# Nanobody substitutions against a Sarcoptiformes sulfiredoxin

The target is sulfiredoxin from Sarcoptiformes: MSSDKLTSIHTAQIDEIHDVPLIVIRRPIPPVLDEVKVKSLMETYKTNPNQIPPIDVMWIKGSEGGNYYYSFGGCHRFEAVKRLKMEKIKCKLFQTSADDLLFYLGTKPDLK

The starting nanobody, numbered sequentially along its chain, is: QVQLVESGGGVVQPGRSLRLSCAASGSLDYIIEMGWYRQAPGKQRELVASINNIPEETNYADSVKGRFTISRDNSKNTMYLQMNSLKPEDTAVYYCYAQDYIYSRGGRVKQYDYWGQGTQVTVSS

Structure prediction before any mutation:
């Protein structure tokens, strides 16, 4: 059981789900991966992708208008998509501020 | 690596329309946002309109809402600004802008901001 189920399954709405390119998503915390779970998710992405809930992604506007996308949960889903060489992953976006990064990183990056 | 080329500016009478185009060329990975800024003589550059891809949304300055429409053709990496009901206060140099995410050295992703050189729009009788 991963943290990937924590935030989106019960509250996700279709108009809030976005296909986000992996390259724009920042994941600064190294994942702890269960290989059996990753491989199971890879198979599910191939056969029944709609059964996999979106990962949560923080969208942050910088002080000079930059766009920044942070993900802290969903490491197995992210890894599965990456290994499958998929370009994008289903995400639930929510706009927040760089202040919220303090809780995850212990510091606030200067996002412009 | 990326070049933005504006076209479509000119001199028109009040109440008329112009359509600006911005073509993006070069090595593009992912354009997150494109838009238009303008700068009138003696004034600071101001946002006119923008399109964000993630999430999909458009934004307009209050002074142009209902008159201007921004759109894009992703197959050609081209953005358009339809400017209707033009007023003398719309006179400015209009700049195309784009934000892109590109893989850089060592596989790190970096955000890049690109600007065009501008196209003049003059609304006068």

All structures and effects on binding here are computed, not measured, and reflect how a structure prediction model judges the interface.

## Asp29 to Phe and Tyr101 to Leu

What happens when the nanobody's Asp29 in CDR1 becomes Phe and its Tyr101 in CDR3 becomes Leu? Neither has known contacts, because the starting design cannot be placed reliably on the target.

Predicted affinity decreases. The variant's placement is also uncertain, so no contact explains the loss, and the starting design remains the running best.

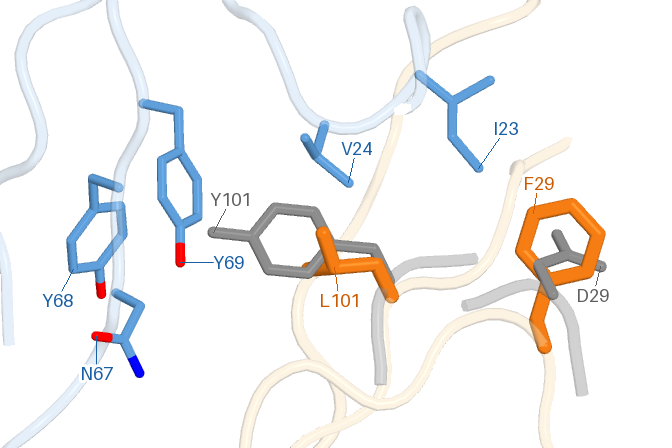
Tyr101 to Leu and Asp29 to Phe, with old side chains in gray, new ones in orange, and target residues Ile23, Val24, Asn67, Tyr68 and Tyr69 in blue. The close-ups each come from a single predicted structure, whose polar contacts are dashed; the text follows the consensus of the predictions, so the two can differ.

## Ile32 to Phe and Pro55 to Tyr

How does the nanobody respond to two aromatic substitutions, Ile32 to Phe in CDR1 and Pro55 to Tyr in CDR2, where again no contacts are established?

The calculation disfavors the pair, and it is dropped. Both add bulk, but without a dependable structure the cause stays open.

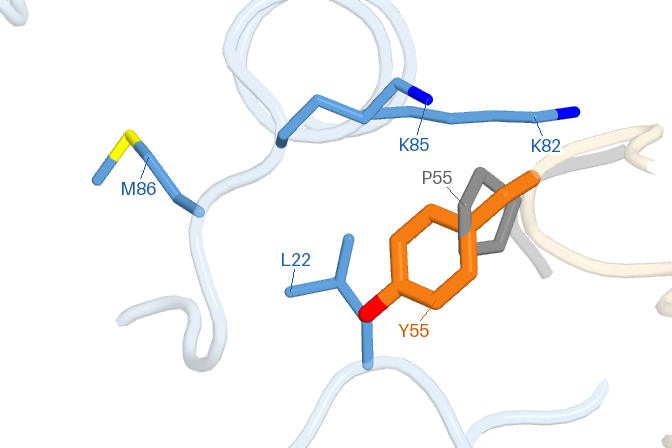
Pro55 to Tyr with target Leu22, Lys82, Lys85 and Met86, the old binder overlaid on the new pose.

## Asn52 to Ser and Val109 to Ile

What about the milder Asn52 to Ser in CDR2 and Val109 to Ile in CDR3, whose partners are likewise unknown?

This variant is less likely to bind, by the model. It finds no clear position on the target, and neither substitution is kept.

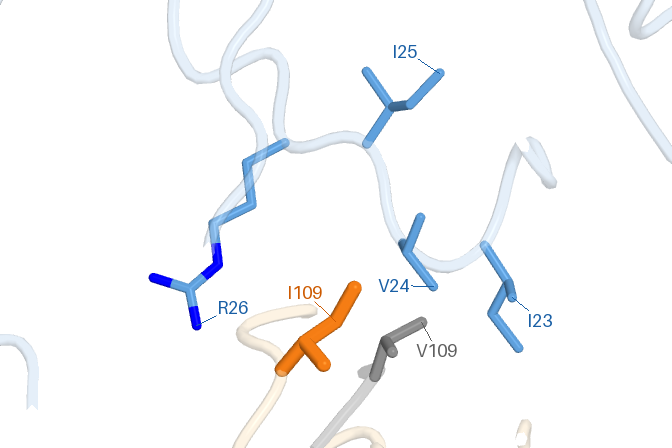
Val109 to Ile beside target Ile23, Val24, Ile25 and Arg26.

## Ile102 to Lys, Tyr103 to Glu and Val109 to Gly

What follows from Ile102 to Lys, Tyr103 to Glu and Val109 to Gly, three CDR3 substitutions at positions with no assigned contacts?

Predicted affinity increases, and all three enter the running best. Contacts can now be read: Lys102 and Glu103 graze the target's Ile23, and Gly109 forms a hydrogen bond with it, backbone to backbone. Glycine may let the loop approach closely, though this step cannot apportion the credit.

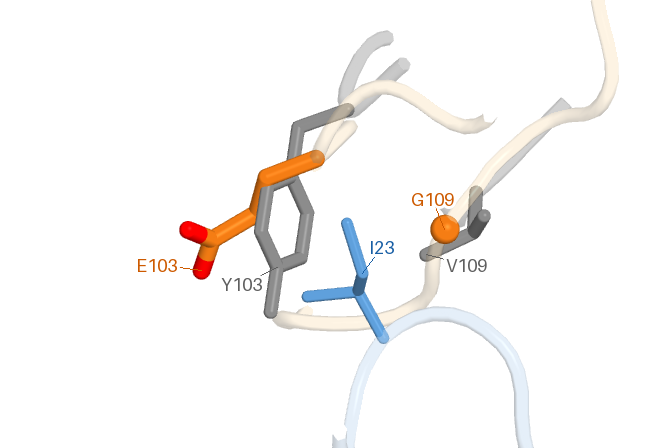
Tyr103 to Glu and Val109 to Gly beside target Ile23.

## Ile32 to Val

The nanobody's Ile32 rests against the target's Val24, Asn67 and Tyr69. What does shortening it to Val do?

The substitution is predicted to boost binding and is carried forward. Val32 only brushes Asn67 and Tyr69, while the nanobody's Gln99 gains a hydrogen bond to the backbone of target Gly65. A smaller side chain probably lets neighboring residues seat better.

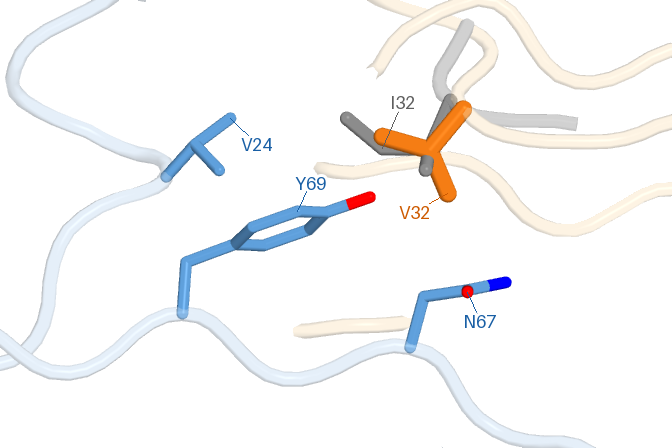
Ile32 to Val with target Val24, Asn67 and Tyr69.

## Tyr30 to Asn and Ile54 to Pro

Tyr30 in CDR1 lies against target Pro21. Ile54 in CDR2 contacts target Val20, Tyr69 and Leu93, and makes a backbone hydrogen bond to Tyr69. What if they become Asn and Pro, respectively?

Predicted affinity decreases sharply, so both are discarded. The model can no longer place the nanobody reliably. Proline lacks a backbone NH and Asn lacks a ring to lay against Pro21; either could be responsible.

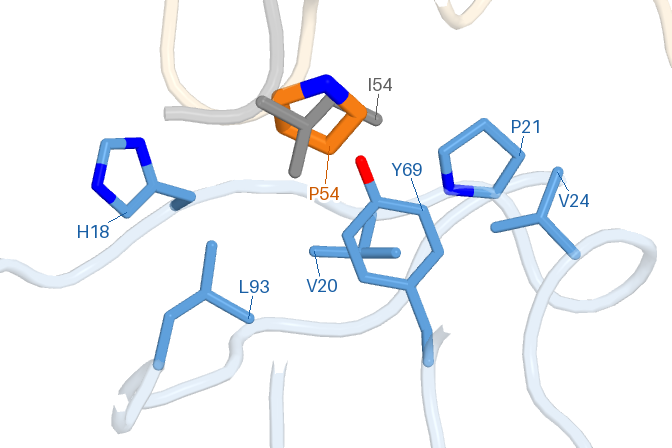
Ile54 to Pro among target His18, Val20, Pro21, Val24, Tyr69 and Leu93.

## Gln99 to Leu

Gln99 in CDR3 hydrogen-bonds to the backbone of target Gly65 and Asn67, and to the Asn67 side chain. How does Leu fare there?

The design becomes much less likely to bind, by the model, and Gln stays. Leu99 makes only glancing contact with Gly65, Gly66 and Asn67. Its hydrocarbon side chain cannot form hydrogen bonds, which likely leaves this polar stretch short of partners.

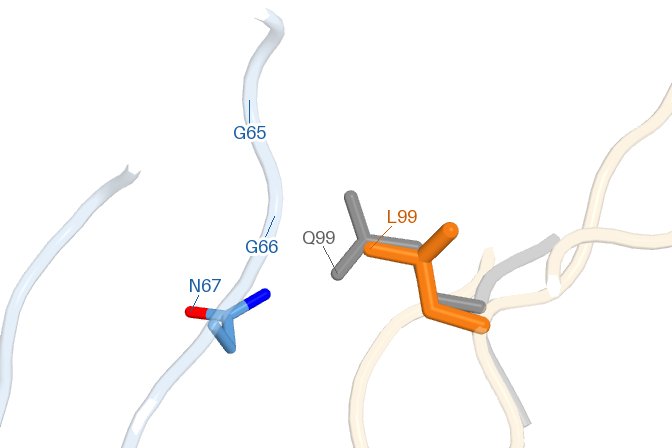
Gln99 to Leu beside target Gly65, Gly66 and Asn67.

## Val32 to Tyr

Val32 touches the target's Asn67 and Tyr69 only lightly. What is the effect of a large aromatic Tyr in its place?

The calculation strongly disfavors it, and Val is retained. No trustworthy pose remains. Since Val also outperforms Ile here, the position probably has little room to spare.

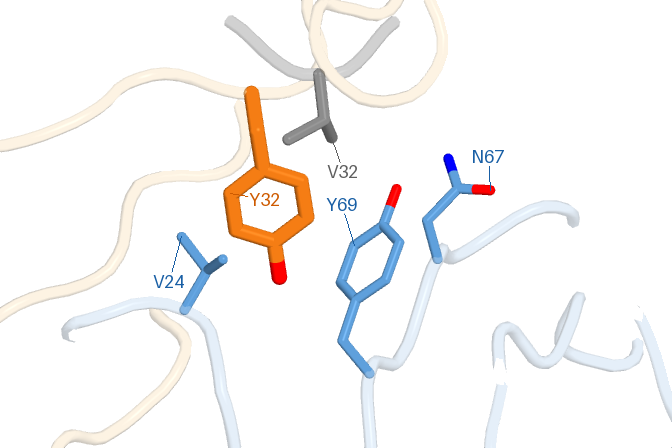
Val32 to Tyr with target Val24, Asn67 and Tyr69.

## Glu33 to Ser, Pro55 to Tyr and Gly109 to Met

Glu33 in CDR1 forms a salt bridge with target Lys61 and a hydrogen bond to Asn67. Pro55 sits against target Trp59 and Leu93, and Gly109 bonds to the Ile23 backbone. What comes of Glu33 to Ser, Pro55 to Tyr and Gly109 to Met?

The trio is predicted to diminish binding greatly and is set aside. The nanobody docks differently. Ser33 has no consistent partner, Met109 meets target Pro21 and Tyr69, and Tyr55 lies against target Lys82, Lys85 and Met86, hydrogen-bonding to the Met86 backbone. These contacts apparently fail to replace the three sets lost.

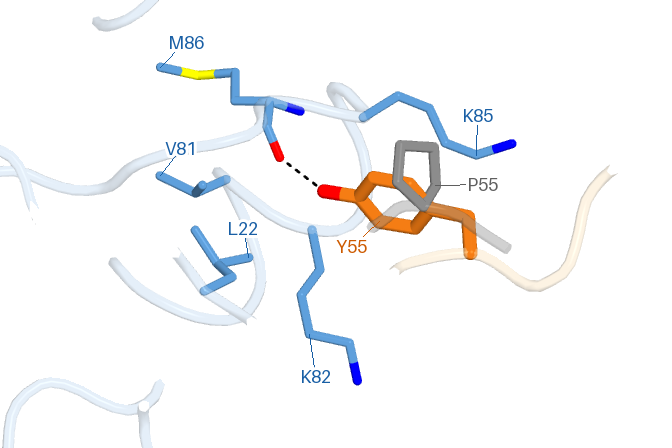
Pro55 to Tyr with target Leu22, Val81, Lys82, Lys85 and Met86, the old binder overlaid on the new pose.

## Glu103 to Tyr and Gly109 to Tyr

In the running best, Glu103 leans on target Ile23 and Gly109 bonds to its backbone. What if both become Tyr?

A large decrease in predicted affinity follows, and neither is adopted. The placement turns uncertain. Two bulky rings may keep CDR3 from closing around Ile23.

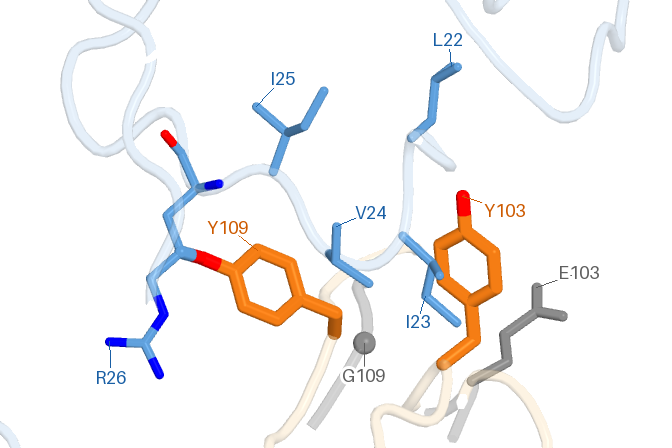
Gly109 to Tyr and Glu103 to Tyr with target Leu22 through Arg26.

## Gly109 to Gln

What does Gly109 to Gln do on its own, at the residue that shares a backbone hydrogen bond with target Ile23?

Predicted affinity decreases, so Gly remains. Gln109 presses against Ile23 and hydrogen-bonds to the backbone of target Ile25, but the original backbone pairing is gone. This isolated substitution suggests that the close approach glycine allows is worth more than the new contacts.

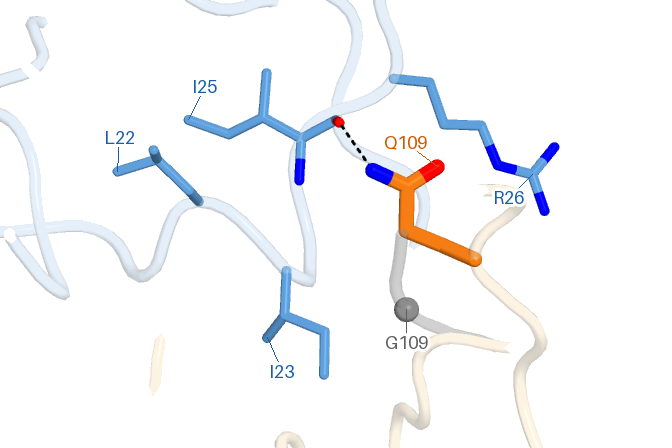
Gly109 to Gln with target Leu22, Ile23, Ile25 and Arg26.

## Val32 to Tyr and Ile54 to Val

Val32 skims target Asn67 and Tyr69, while Ile54 nestles against Val20, Tyr69 and Leu93 and bonds to Tyr69 through its backbone. How does Val32 to Tyr behave alongside Ile54 to Val?

The pair is far less likely to bind, by the model, and is dropped. It yields no reliable pose. Tyr32 alone does the same, so this step says little about Val54.

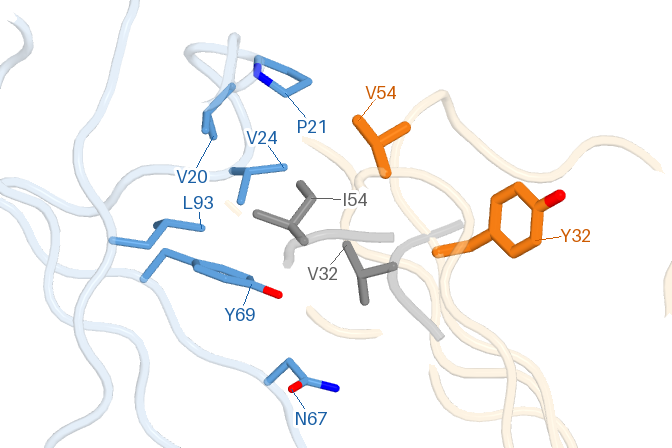
Ile54 to Val and Val32 to Tyr, overlaid on the earlier design's pose, with target residues including Val20, Asn67, Tyr69 and Leu93.

## Glu103 to Arg and Arg108 to Leu

Glu103 contacts target Ile23, and the nanobody's Arg108 sits near the similarly charged target Arg26. What results from Glu103 to Arg with Arg108 to Leu?

The calculation disfavors the combination, leaving the running best intact. Both new residues just graze Ile23, and Gln99 loses its bond to the target's Gly65 backbone. Any relief from removing the charge at 108 seems outweighed by a looser fit.

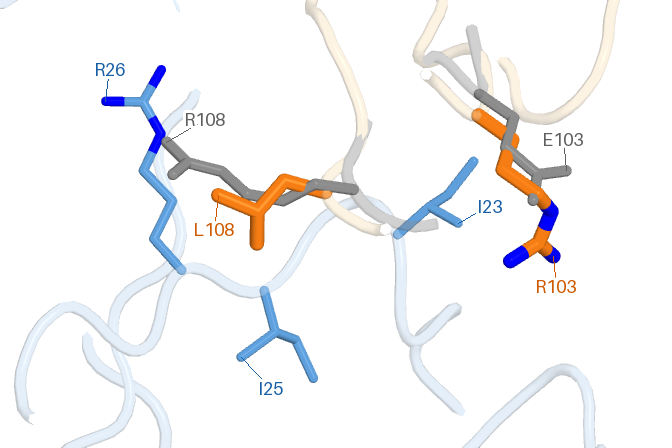
Glu103 to Arg and Arg108 to Leu with target Ile23, Ile25 and Arg26.

## Tyr30 to His and Asp113 to Ser

Tyr30 lies against target Pro21, whereas Asp113 in CDR3 has no lasting target contact. How do Tyr30 to His and Asp113 to Ser fare?

Together they are predicted to boost binding, and both join the running best. His30 reaches target Ile23 as well as Pro21, though the nanobody's Ile54 loses contact with Leu93. Ser113 still has no steady partner. The smaller ring may fit better, but an indirect effect of removing the charge at 113 cannot be excluded.

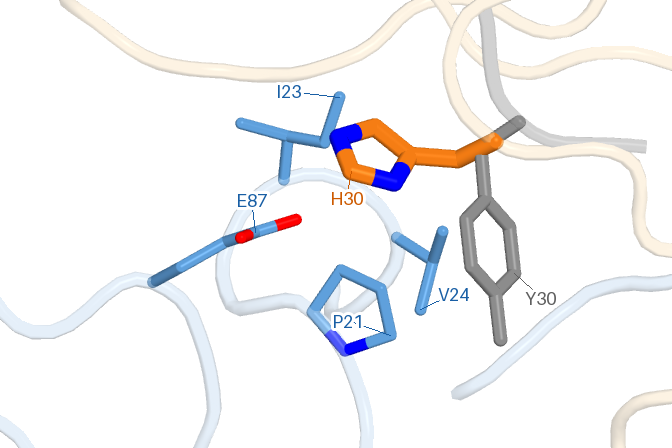
Tyr30 to His with target Pro21, Ile23, Val24 and Glu87.

## Gln99 to Glu and Glu103 to Leu

Gln99 hydrogen-bonds to target Gly65 and Asn67, and Glu103 rests on Ile23. What happens with Gln99 to Glu and Glu103 to Leu?

Predicted affinity decreases steeply, and the pair is not kept. With the nanobody's position now uncertain, contacts cannot show which substitution is responsible.

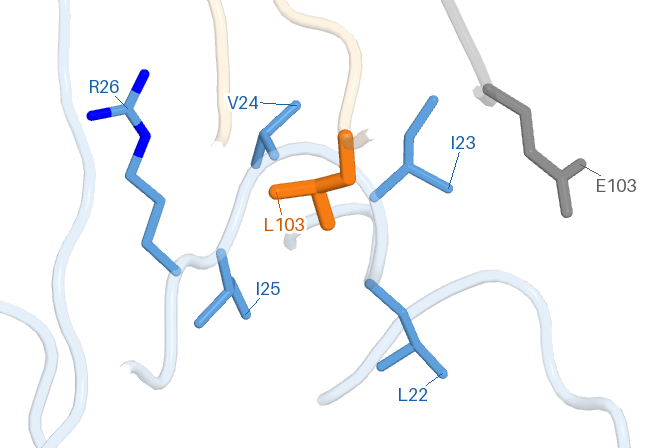
Glu103 to Leu, overlaid on the earlier design's pose, with target Leu22 through Arg26.

## Glu33 to Leu, Tyr101 to Thr and Gly109 to His

Glu33 engages target Lys61 and Asn67. Tyr101 lies against target Val24 and Tyr69 and hydrogen-bonds to the Asn67 backbone, while Gly109 pairs with Ile23. What about Glu33 to Leu, Tyr101 to Thr and Gly109 to His?

The set is heavily disfavored by the calculation and is discarded. The pose shifts: Leu33 brushes target Gly65 and Asn67, Thr101 brushes Val24, Arg26 and Asn67, and His109 touches and hydrogen-bonds to Arg26.

The nanobody's Val32 settles against Tyr69, and its Asn52 gains bonds to Asn67 and Tyr69. However, His30 leaves Pro21, Glu103 leaves Ile23, and Gln99 loses a bond to Asn67. These widespread losses probably outweigh the gains.

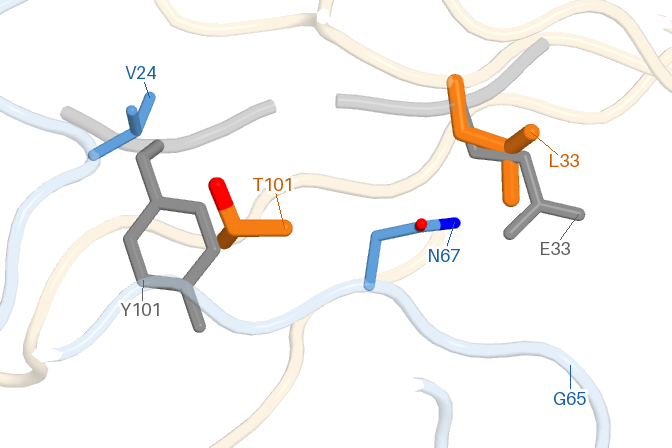
Tyr101 to Thr and Glu33 to Leu with target Val24, Gly65 and Asn67, the old binder overlaid on the new pose.

## Glu56 to Pro and Gln99 to Glu

Glu56 in CDR2 makes faint contact with target His18, and Gln99 bonds to Gly65 and Asn67. What does Glu56 to Pro do together with Gln99 to Glu?

The design is more likely to bind, by the model, and becomes the running best. Pro56 sits against His18, perhaps also stiffening CDR2. Glu99 gives up the Gly65 bond, but lies against Gly66 and Asn67 and keeps both kinds of bond to Asn67. The nanobody's Gln111 gains contact with target Tyr68.

Neither substitution is isolated. Still, Glu99 is tolerated here, which casts suspicion on Leu103 in the earlier pairing.

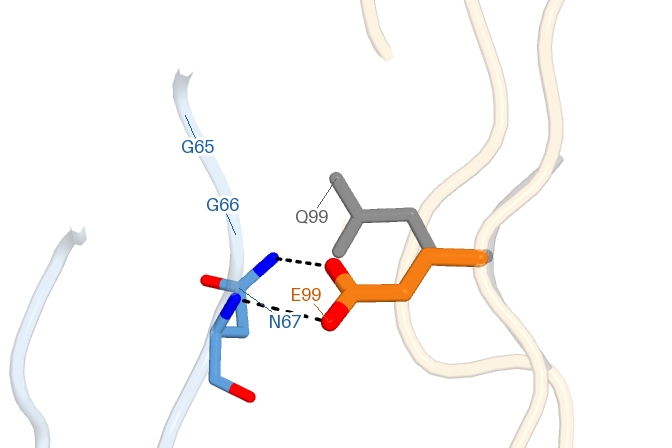
Gln99 to Glu beside target Gly65, Gly66 and Asn67.

## Glu33 to Lys

Glu33 has a salt bridge to target Lys61 and a hydrogen bond to Asn67. What does reversing its charge with Lys do?

Predicted affinity is essentially unchanged, and the running best keeps Glu. Lys33 hydrogen-bonds to the target's Gly65 backbone instead. That bond may compensate, or the salt bridge may contribute little.

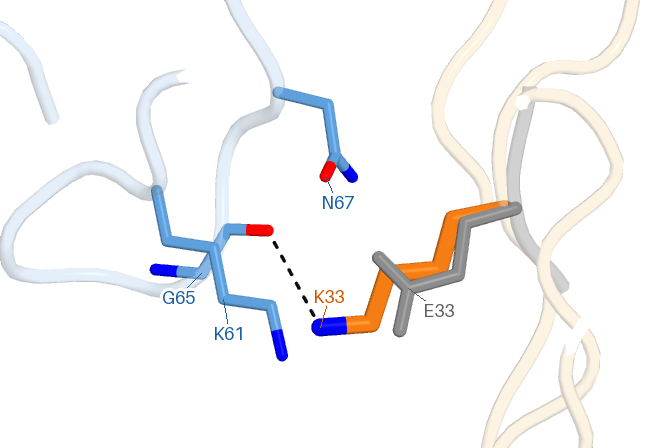
Glu33 to Lys with target Lys61, Gly65 and Asn67.

## The resulting nanobody

The best design overall has this sequence: QVQLVESGGGVVQPGRSLRLSCAASGSLDHIVEMGWYRQAPGKQRELVASINNIPPETNYADSVKGRFTISRDNSKNTMYLQMNSLKPEDTAVYYCYAEDYKESRGGRGKQYSYWGQGTQVTVSS

It carries Tyr30 to His, Ile32 to Val, Glu56 to Pro, Gln99 to Glu, Ile102 to Lys, Tyr103 to Glu, Val109 to Gly and Asp113 to Ser. The model places it confidently and rates it far more likely to bind than the starting design.

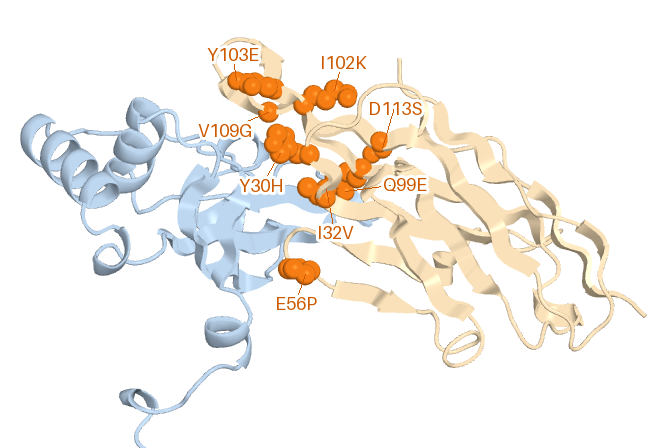
The whole final complex, with the target pale blue, the binder pale orange and side chains that differ from the start as orange spheres.

## What does this target want from a binder?

Around the target's Ile23, the predictions favor Gly at nanobody position 109, pairing backbone to backbone, with Glu103 alongside. His30 covers target Pro21 and Ile23 and hydrogen-bonds to Glu87.

At the target's Asn67, they favor hydrogen-bonding partners: Gln or Glu at nanobody position 99, supported by Tyr101, which also touches target Val24, and Gln111, which also engages target Tyr68. Position 33 accepts Glu or Lys, so its charge appears secondary.

On the neighboring, largely nonpolar surface, the favored design uses compact hydrophobic side chains. Ile54 meets target Val20, Val24 and Tyr69, Pro55 meets His18, Trp59 and Leu93, and Pro56 meets His18. These preferences are less certain, since none of the three is varied alone.

The predictions argue most clearly against bulk at nanobody position 32, where small Val does best, against nonpolar Leu at 99, and against trading the backbone bond of Gly109 for side-chain contacts.